# Designing a minibinder for a FeoA domain protein

The target is a FeoA domain protein from Thermoplasmata, possibly just one domain of it.

Target sequence: MQSTTAASADRGIPISLAKAGECGTVVRITGDAGTRKFLTDLGFTVGAQVQAVTDVKGSKILAVRGSRIAVDSRMASKIYFRPE

Starting binder: LEELIEKLEKSDDVTKKDLIEVINAMVDRYLEIAKEKEISKEKYEEGLKEFVRLFKRLAKVLKRVLKKKPELKAYIDNIFFIFELMRDDLENN

In silico complex, binder last:
Amino acid sequence: MQSTTAASADRGIPISLAKAGECGTVVRITGDAGTRKFLTDLGFTVGAQVQAVTDVKGSKILAVRGSRIAVDSRMASKIYFRPE
Amino acid sequence: LEELIEKLEKSDDVTKKDLIEVINAMVDRYLEIAKEKEISKEKYEEGLKEFVRLFKRLAKVLKRVLKKKPELKAYIDNIFFIFELMRDDLENN
Repeated sequence: MQSTTAASADRGIPISLAKAGECGTVVRITGDAGTRKFLTDLGFTVGAQVQAVTDVKGSKILAVRGSRIAVDSRMASKIYFRPE
Repeated sequence: LEELIEKLEKSDDVTKKDLIEVINAMVDRYLEIAKEKEISKEKYEEGLKEFVRLFKRLAKVLKRVLKKKPELKAYIDNIFFIFELMRDDLENN
């Protein structure tokens, strides 16, 4: 019997689950329109390269578009990326 | 960091690129101060005091920039968030 999980569309994982040093590509931004605009303005767009740089006190420092951006755990859960 | 703040204080046209440079310099400075904690308590305390002082200058500039360019709000908010996160980490031993 084959597992159905392998047939799922590639939805990515929340960047909140990324380990330090992990790189990938943004595949989806969730949340309301205001949240999505806020994250998009910071450079989190579908197709953007992103790296989890480090964690500080439960928040993440991410690298995207040459900038370091801090997100708390709530915002990190709204950014989905596909690990490389 | 201080040089970038002076540039912003004098500029009529602060750009997204300018804010990115400031963010990256703040993170670099934080990492330097964290290293000093392992080497010299005096240099660590001196660095932390300077970091806070420099941010107070930066905050005034950023508030002016936000009034002129509300489209930079996301980056400006993140600069404030980064500062608070790093200060709390440094002061919390």

The target's site combines a helix bearing Phe38, Asp41 and Leu42 with strands bearing Val56, Ser59, Ile61 and Ser67 through Val71, plus loop residues Lys57 and Asp72. The binder meets it with helix 2, including positions 20 to 28, and helix 4, including positions 74 to 89.

All structures and binding outcomes here are computed, not measured. Mutations are always in the binder, and each variant is compared with the reference, the best design so far.

1. If p.Asn24Gln and p.Ile82Leu are the only changes, does predicted binding stay the same? No, it decreases. In the reference, Asn24 hydrogen-bonds to the target backbone at Gly66 and Arg68, and Ile82 rests on target Ala70. The variant cannot be placed reliably, so neither the longer amide nor the shifted branch can be blamed.

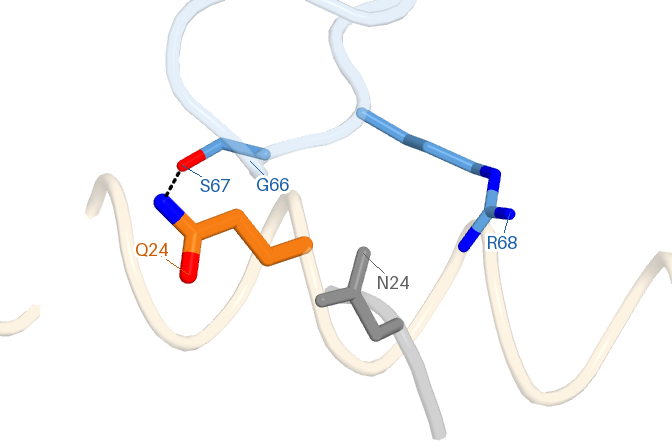
Position 24 with p.Asn24Gln, old side chain gray and new orange, beside target Gly66, Ser67 and Arg68 in blue. Here and below, any dashes link polar atoms that lie close in one sampled model; the text goes by what most predictions agree on, which may be fewer bonds.

2. Is the variant with p.Asn78Met and p.Leu85Val predicted to be a stronger or weaker binder? Much weaker. Asn78 hydrogen-bonds to the backbone of target Ala70, while Leu85 covers target Val56 and Ser59. No dependable pose emerges, but methionine probably forfeits that bond, and valine has less reach.

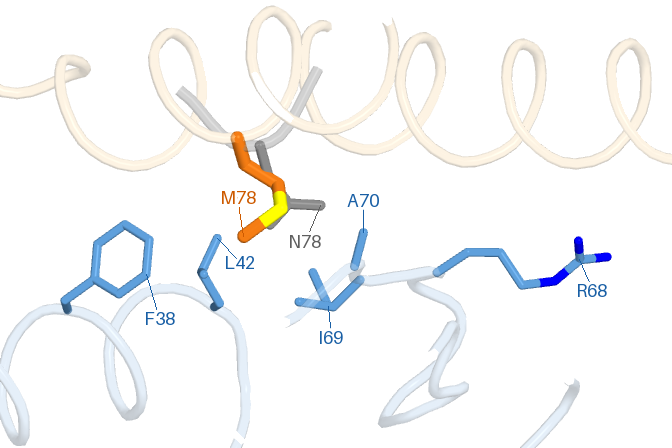
The p.Asn78Met mutation near target Phe38, Ile69 and Ala70.

3. What is the expected outcome of p.Ile23Asn, p.Tyr75Leu and p.Asn78Tyr? Probably diminished binding. Before mutation, Ile23 touches target Arg68, Tyr75 meets target Leu42 and Ile69, and Asn78 bonds to the target backbone. How the variant docks is uncertain, leaving the cause open.

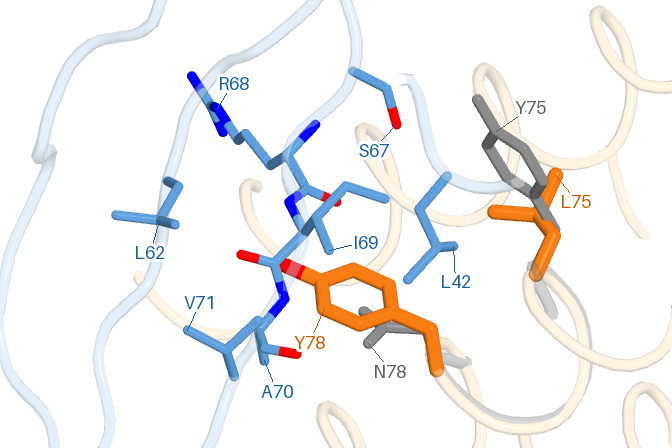
Mutations p.Asn78Tyr and p.Tyr75Leu, overlaid on the earlier pose, near target Leu42, Ile69 and Ala70.

4. Up, down or flat: predicted binding after p.Glu38Lys, p.Ala74Pro and p.Asn78His? Sharply up, and this becomes the reference. His78 keeps the backbone bond to target Ala70 and now lies against target Phe38 and Met75, suggesting that a polar ring suits this spot. Pro74 retains target Phe38 but loses Leu42, and binder position 38 makes no lasting contact either way.

   Helix 2 also changes its contacts. Its Lys16 gains a salt bridge to target Asp41, though near the like charge of target Lys37, while its Ile20, Ile23 and Asn24 give up contacts along target Gly66 to Arg68. No single mutation can claim the gain.

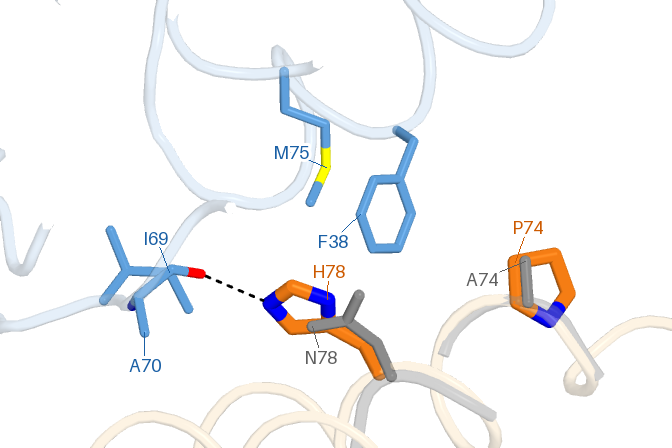
Mutations p.Asn78His and p.Ala74Pro near target Phe38, Ala70 and Met75, with the old binder overlaid on the new pose.

5. With only p.Val27Trp and p.Leu85Ile added, does modelled binding hold steady? No, it falls steeply. Trp27 gains a backbone bond to target Arg68 but loses valine's contact with target Ile69. Ile85 reaches only target Val56, where leucine also reaches Lys57 and Ser59. The salt bridge to target Asp41 disappears too, so the new shapes may disturb the wider fit.

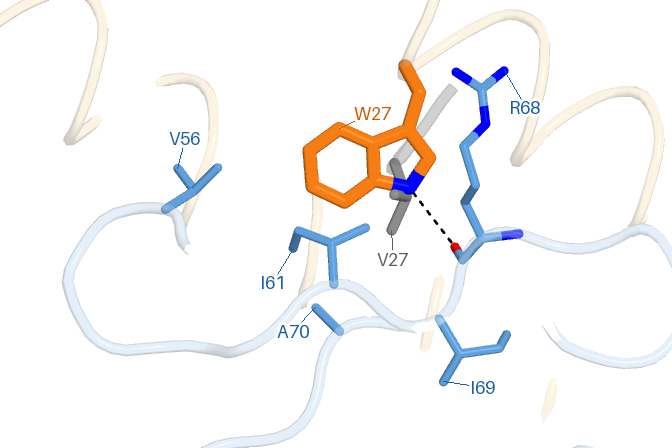
The p.Val27Trp mutation beside target Ile61, Arg68 and Ile69.

6. Do p.Leu85Glu and p.Asp89Ser make a stronger or weaker predicted binder? Stronger, and both carry forward. Glu85 gives up target Val56 and Ser59 but stays against Lys57, while Ser89 largely withdraws from target Val56 and Lys57. Binder Asp88 now nestles against that lysine. Rearranging the acids around its positive charge may help, though the two mutations are not separated.

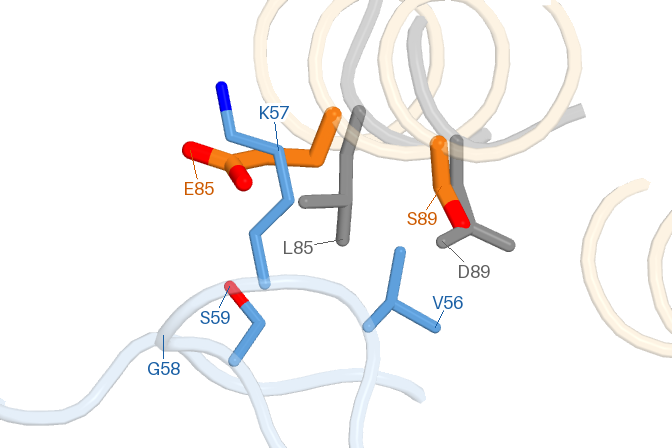
Mutations p.Leu85Glu and p.Asp89Ser beside target Val56, Lys57 and Ser59.

7. What should we expect from p.Lys7Glu, p.Tyr75Leu and p.Glu85Leu? Probably much weaker binding. In the reference, Tyr75 leans on target Phe38 and hydrogen-bonds to target Asp41; leucine lacks the hydroxyl and only grazes that helix. This seems the likeliest cost, since Leu85 regains target Val56 and Ser59, and position 7 in binder helix 1 has no stable target contact.

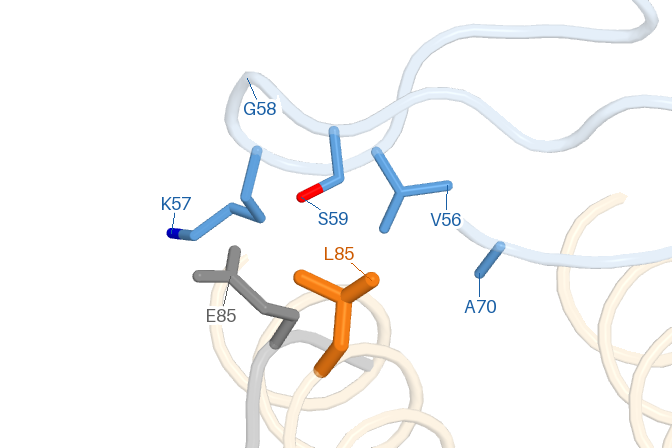
The p.Glu85Leu mutation near target Val56, Lys57 and Ser59.

8. Does computed binding go up, down or nowhere after p.Tyr75Leu, p.Ile82Ala and p.Glu85Leu? Far down. The tyrosine that bonds to target Asp41 is again removed, along with isoleucine's bulk against target Ala70 and the acid beside target Lys57. Without a trustworthy pose, tyrosine loss is only a suspect.

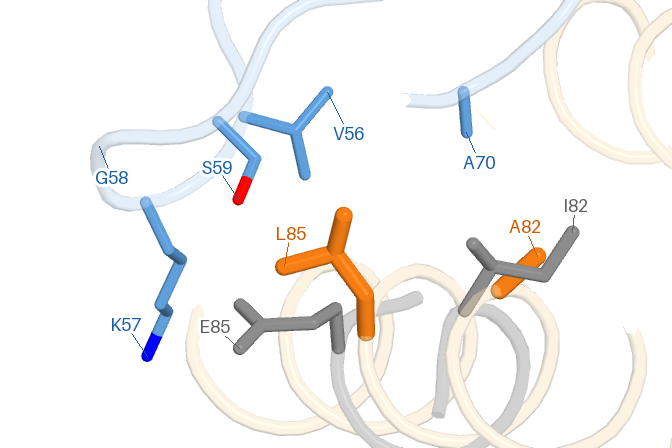
Mutations p.Glu85Leu and p.Ile82Ala near target Val56, Lys57 and Ala70.

9. If p.Lys41Ile and p.His78Asn are the only differences, is predicted binding unchanged? No, it declines. Asn78 still touches target Phe38 but lacks histidine's backbone bond to target Ala70. Position 41, in binder helix 3, makes no persistent contact, which points toward position 78. New contacts elsewhere, including binder Glu85 bonding to target Gly58, apparently do not compensate.

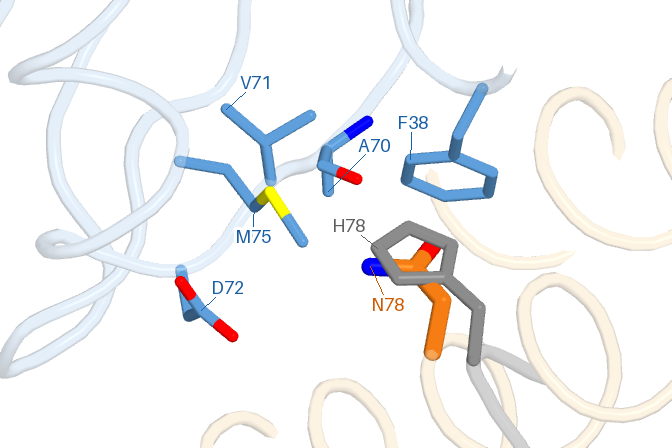
The p.His78Asn mutation beside target Phe38, Ala70 and Met75.

10. Which better describes the prediction for p.Ile23Ala with p.Glu85Leu, stronger or weaker? Stronger, making this the reference. Ala23 only brushes target Ile69, which isoleucine presses against, while Leu85 extends beyond target Lys57 to Val56 and Ser59. Binder Ile20 and His78 gain target Leu42, and His78 also gains Ile69, although binder Ile82 and Asp88 lose some packing. The smaller alanine may let its neighbours settle onto this hydrophobic patch.

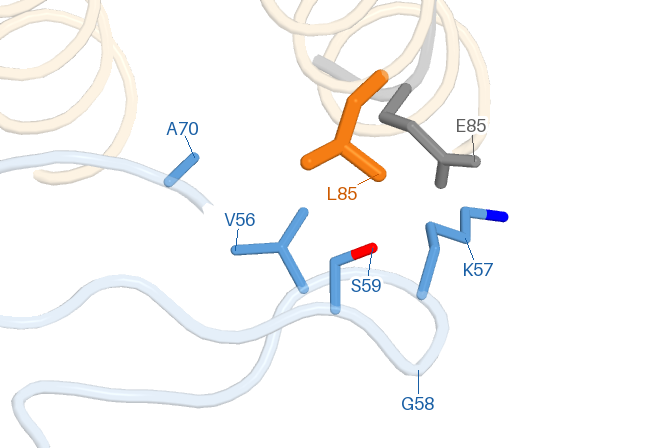
The p.Glu85Leu mutation with target Val56, Lys57, Ser59 and Ala70.

11. What outcome is expected for p.His78Ser and p.Phe81Trp? Probably greatly diminished binding. His78 spans the target's helix and strand, and Phe81 lies along target Ala70, Val71 and Asp72. Serine may be too small or tryptophan too large, but no reliable complex is available to tell.

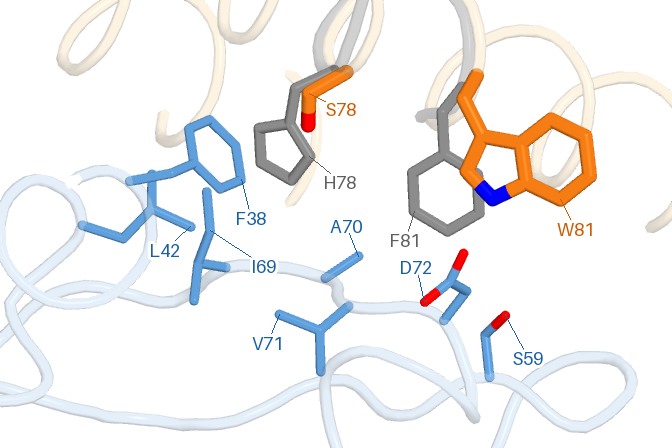
Mutations p.His78Ser and p.Phe81Trp, overlaid on the earlier pose, near target Phe38, Ala70 and Asp72.

12. Up, down or flat: modelled binding after p.His78Asn, p.Ile82Ala and p.Ser89Tyr? Sharply down. Asn78 keeps the backbone bond to target Ala70 yet loses target Phe38, Leu42 and Ile69, suggesting that the bond alone is insufficient. Position 82 remains marginal, Tyr89 picks up target Val56, and binder Lys16 loses its salt bridge to target Asp41.

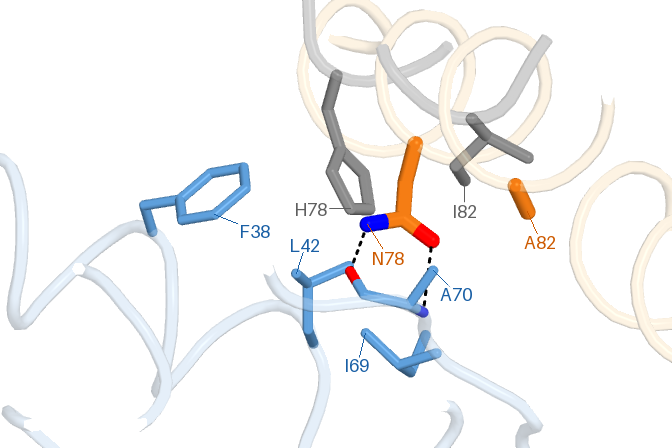
Mutations p.His78Asn and p.Ile82Ala near target Phe38, Leu42, Ile69 and Ala70.

13. Would p.Leu85Gln and p.Ser89Tyr leave predicted binding as it is? No, it drops greatly. Gln85 trades leucine's packing across target Val56, Lys57 and Ser59 for a hydrogen bond to Ser59. Tyr89 engages target Val56, which serine only skims. Lost hydrophobic contact or added bulk could be responsible, though variant 6 shows that a polar residue can be tolerated at 85.

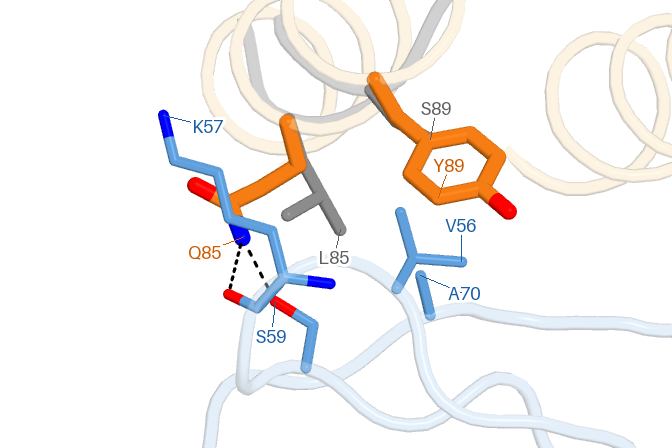
Mutations p.Leu85Gln and p.Ser89Tyr beside target Val56, Lys57 and Ser59.

14. Is a binder with p.Val27Ile and p.Asp88Glu expected to be stronger or weaker? Weaker. Ile27 adds target Ala70 to valine's contacts, but binder Leu31 and Met86 lose target Ile61. Glu88 keeps aspartate's charge without its salt bridge to target Lys57. One extra carbon at each position may be enough to spoil the geometry.

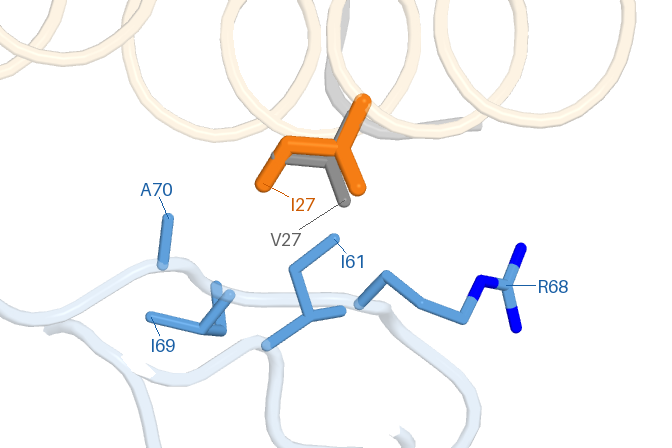
The p.Val27Ile mutation among target Ile61, Arg68, Ile69 and Ala70.

15. What is the predicted effect of p.Val27Lys and p.Pro74Thr? Probably a large loss of binding. Val27 sits among target Ile61, Arg68 and Ile69, and Pro74 touches target Phe38. The variant's placement is unresolved, but lysine seems ill suited to hydrophobic surroundings beside an arginine.

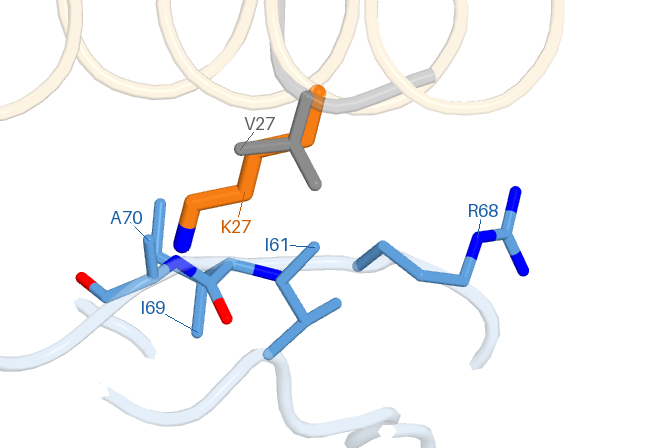
The p.Val27Lys mutation, overlaid on the earlier pose, near target Ile61, Arg68 and Ile69.

16. Up, down or flat: computed binding after p.Phe81Tyr and p.Ser89Pro? Down. Tyr81 keeps phenylalanine's packing and adds hydrogen bonds to target Ser59 and the backbone of target Val71 and Asp72. Pro89 loses serine's faint contacts. These contacts do not explain the decline, though proline may disrupt helix 4.

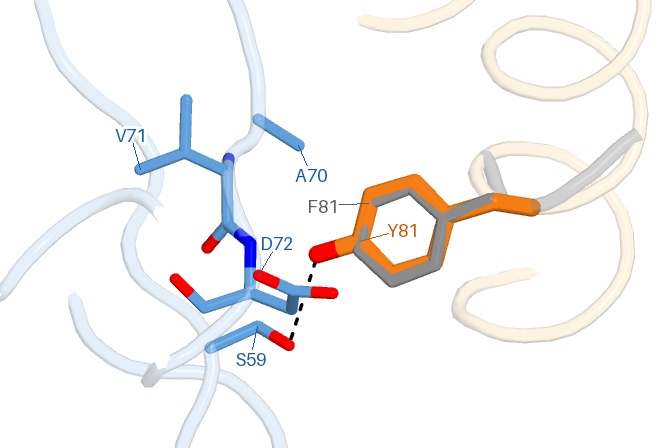
The p.Phe81Tyr mutation beside target Ser59, Ala70, Val71 and Asp72.

The best design is variant 10, which carries p.Ile23Ala, p.Glu38Lys, p.Ala74Pro, p.Asn78His and p.Asp89Ser. It has a confidently modelled interface and is predicted to bind far better than the start.

Final binder: LEELIEKLEKSDDVTKKDLIEVANAMVDRYLEIAKEKKISKEKYEEGLKEFVRLFKRLAKVLKRVLKKKPELKPYIDHIFFIFELMRDSLENN

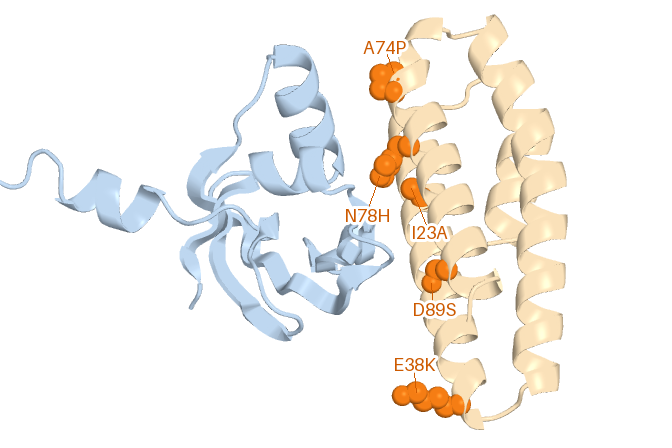
The final complex, target pale blue and binder pale orange, with side chains that differ from the start as orange spheres.

On binder helix 4, the predictions favor histidine at 78, combining a backbone bond to target Ala70 with packing on target Phe38, Leu42 and Ile69. Pro74 and Tyr75 meet the target helix, Phe81 covers the strand, and Asp88 pairs with target Lys57. Leucine serves at 85, although glutamate also appears in an improved variant, and a small serine suits 89.

On binder helix 2, they favor a compact valine at 27 and, alongside Leu85, alanine at 23. Lys16 pairs with target Asp41, Asn24 and Asp28 hold the backbone and charge of target Arg68, and Tyr30 and Leu31 cover target Ile61.

Because every variant combines mutations, the warnings are tentative: the predictions disfavor bulk or charge at 27, leucine at 75, replacing His78, and tyrosine or proline at 89. Extra hydrogen bonds alone do not guarantee better predicted binding.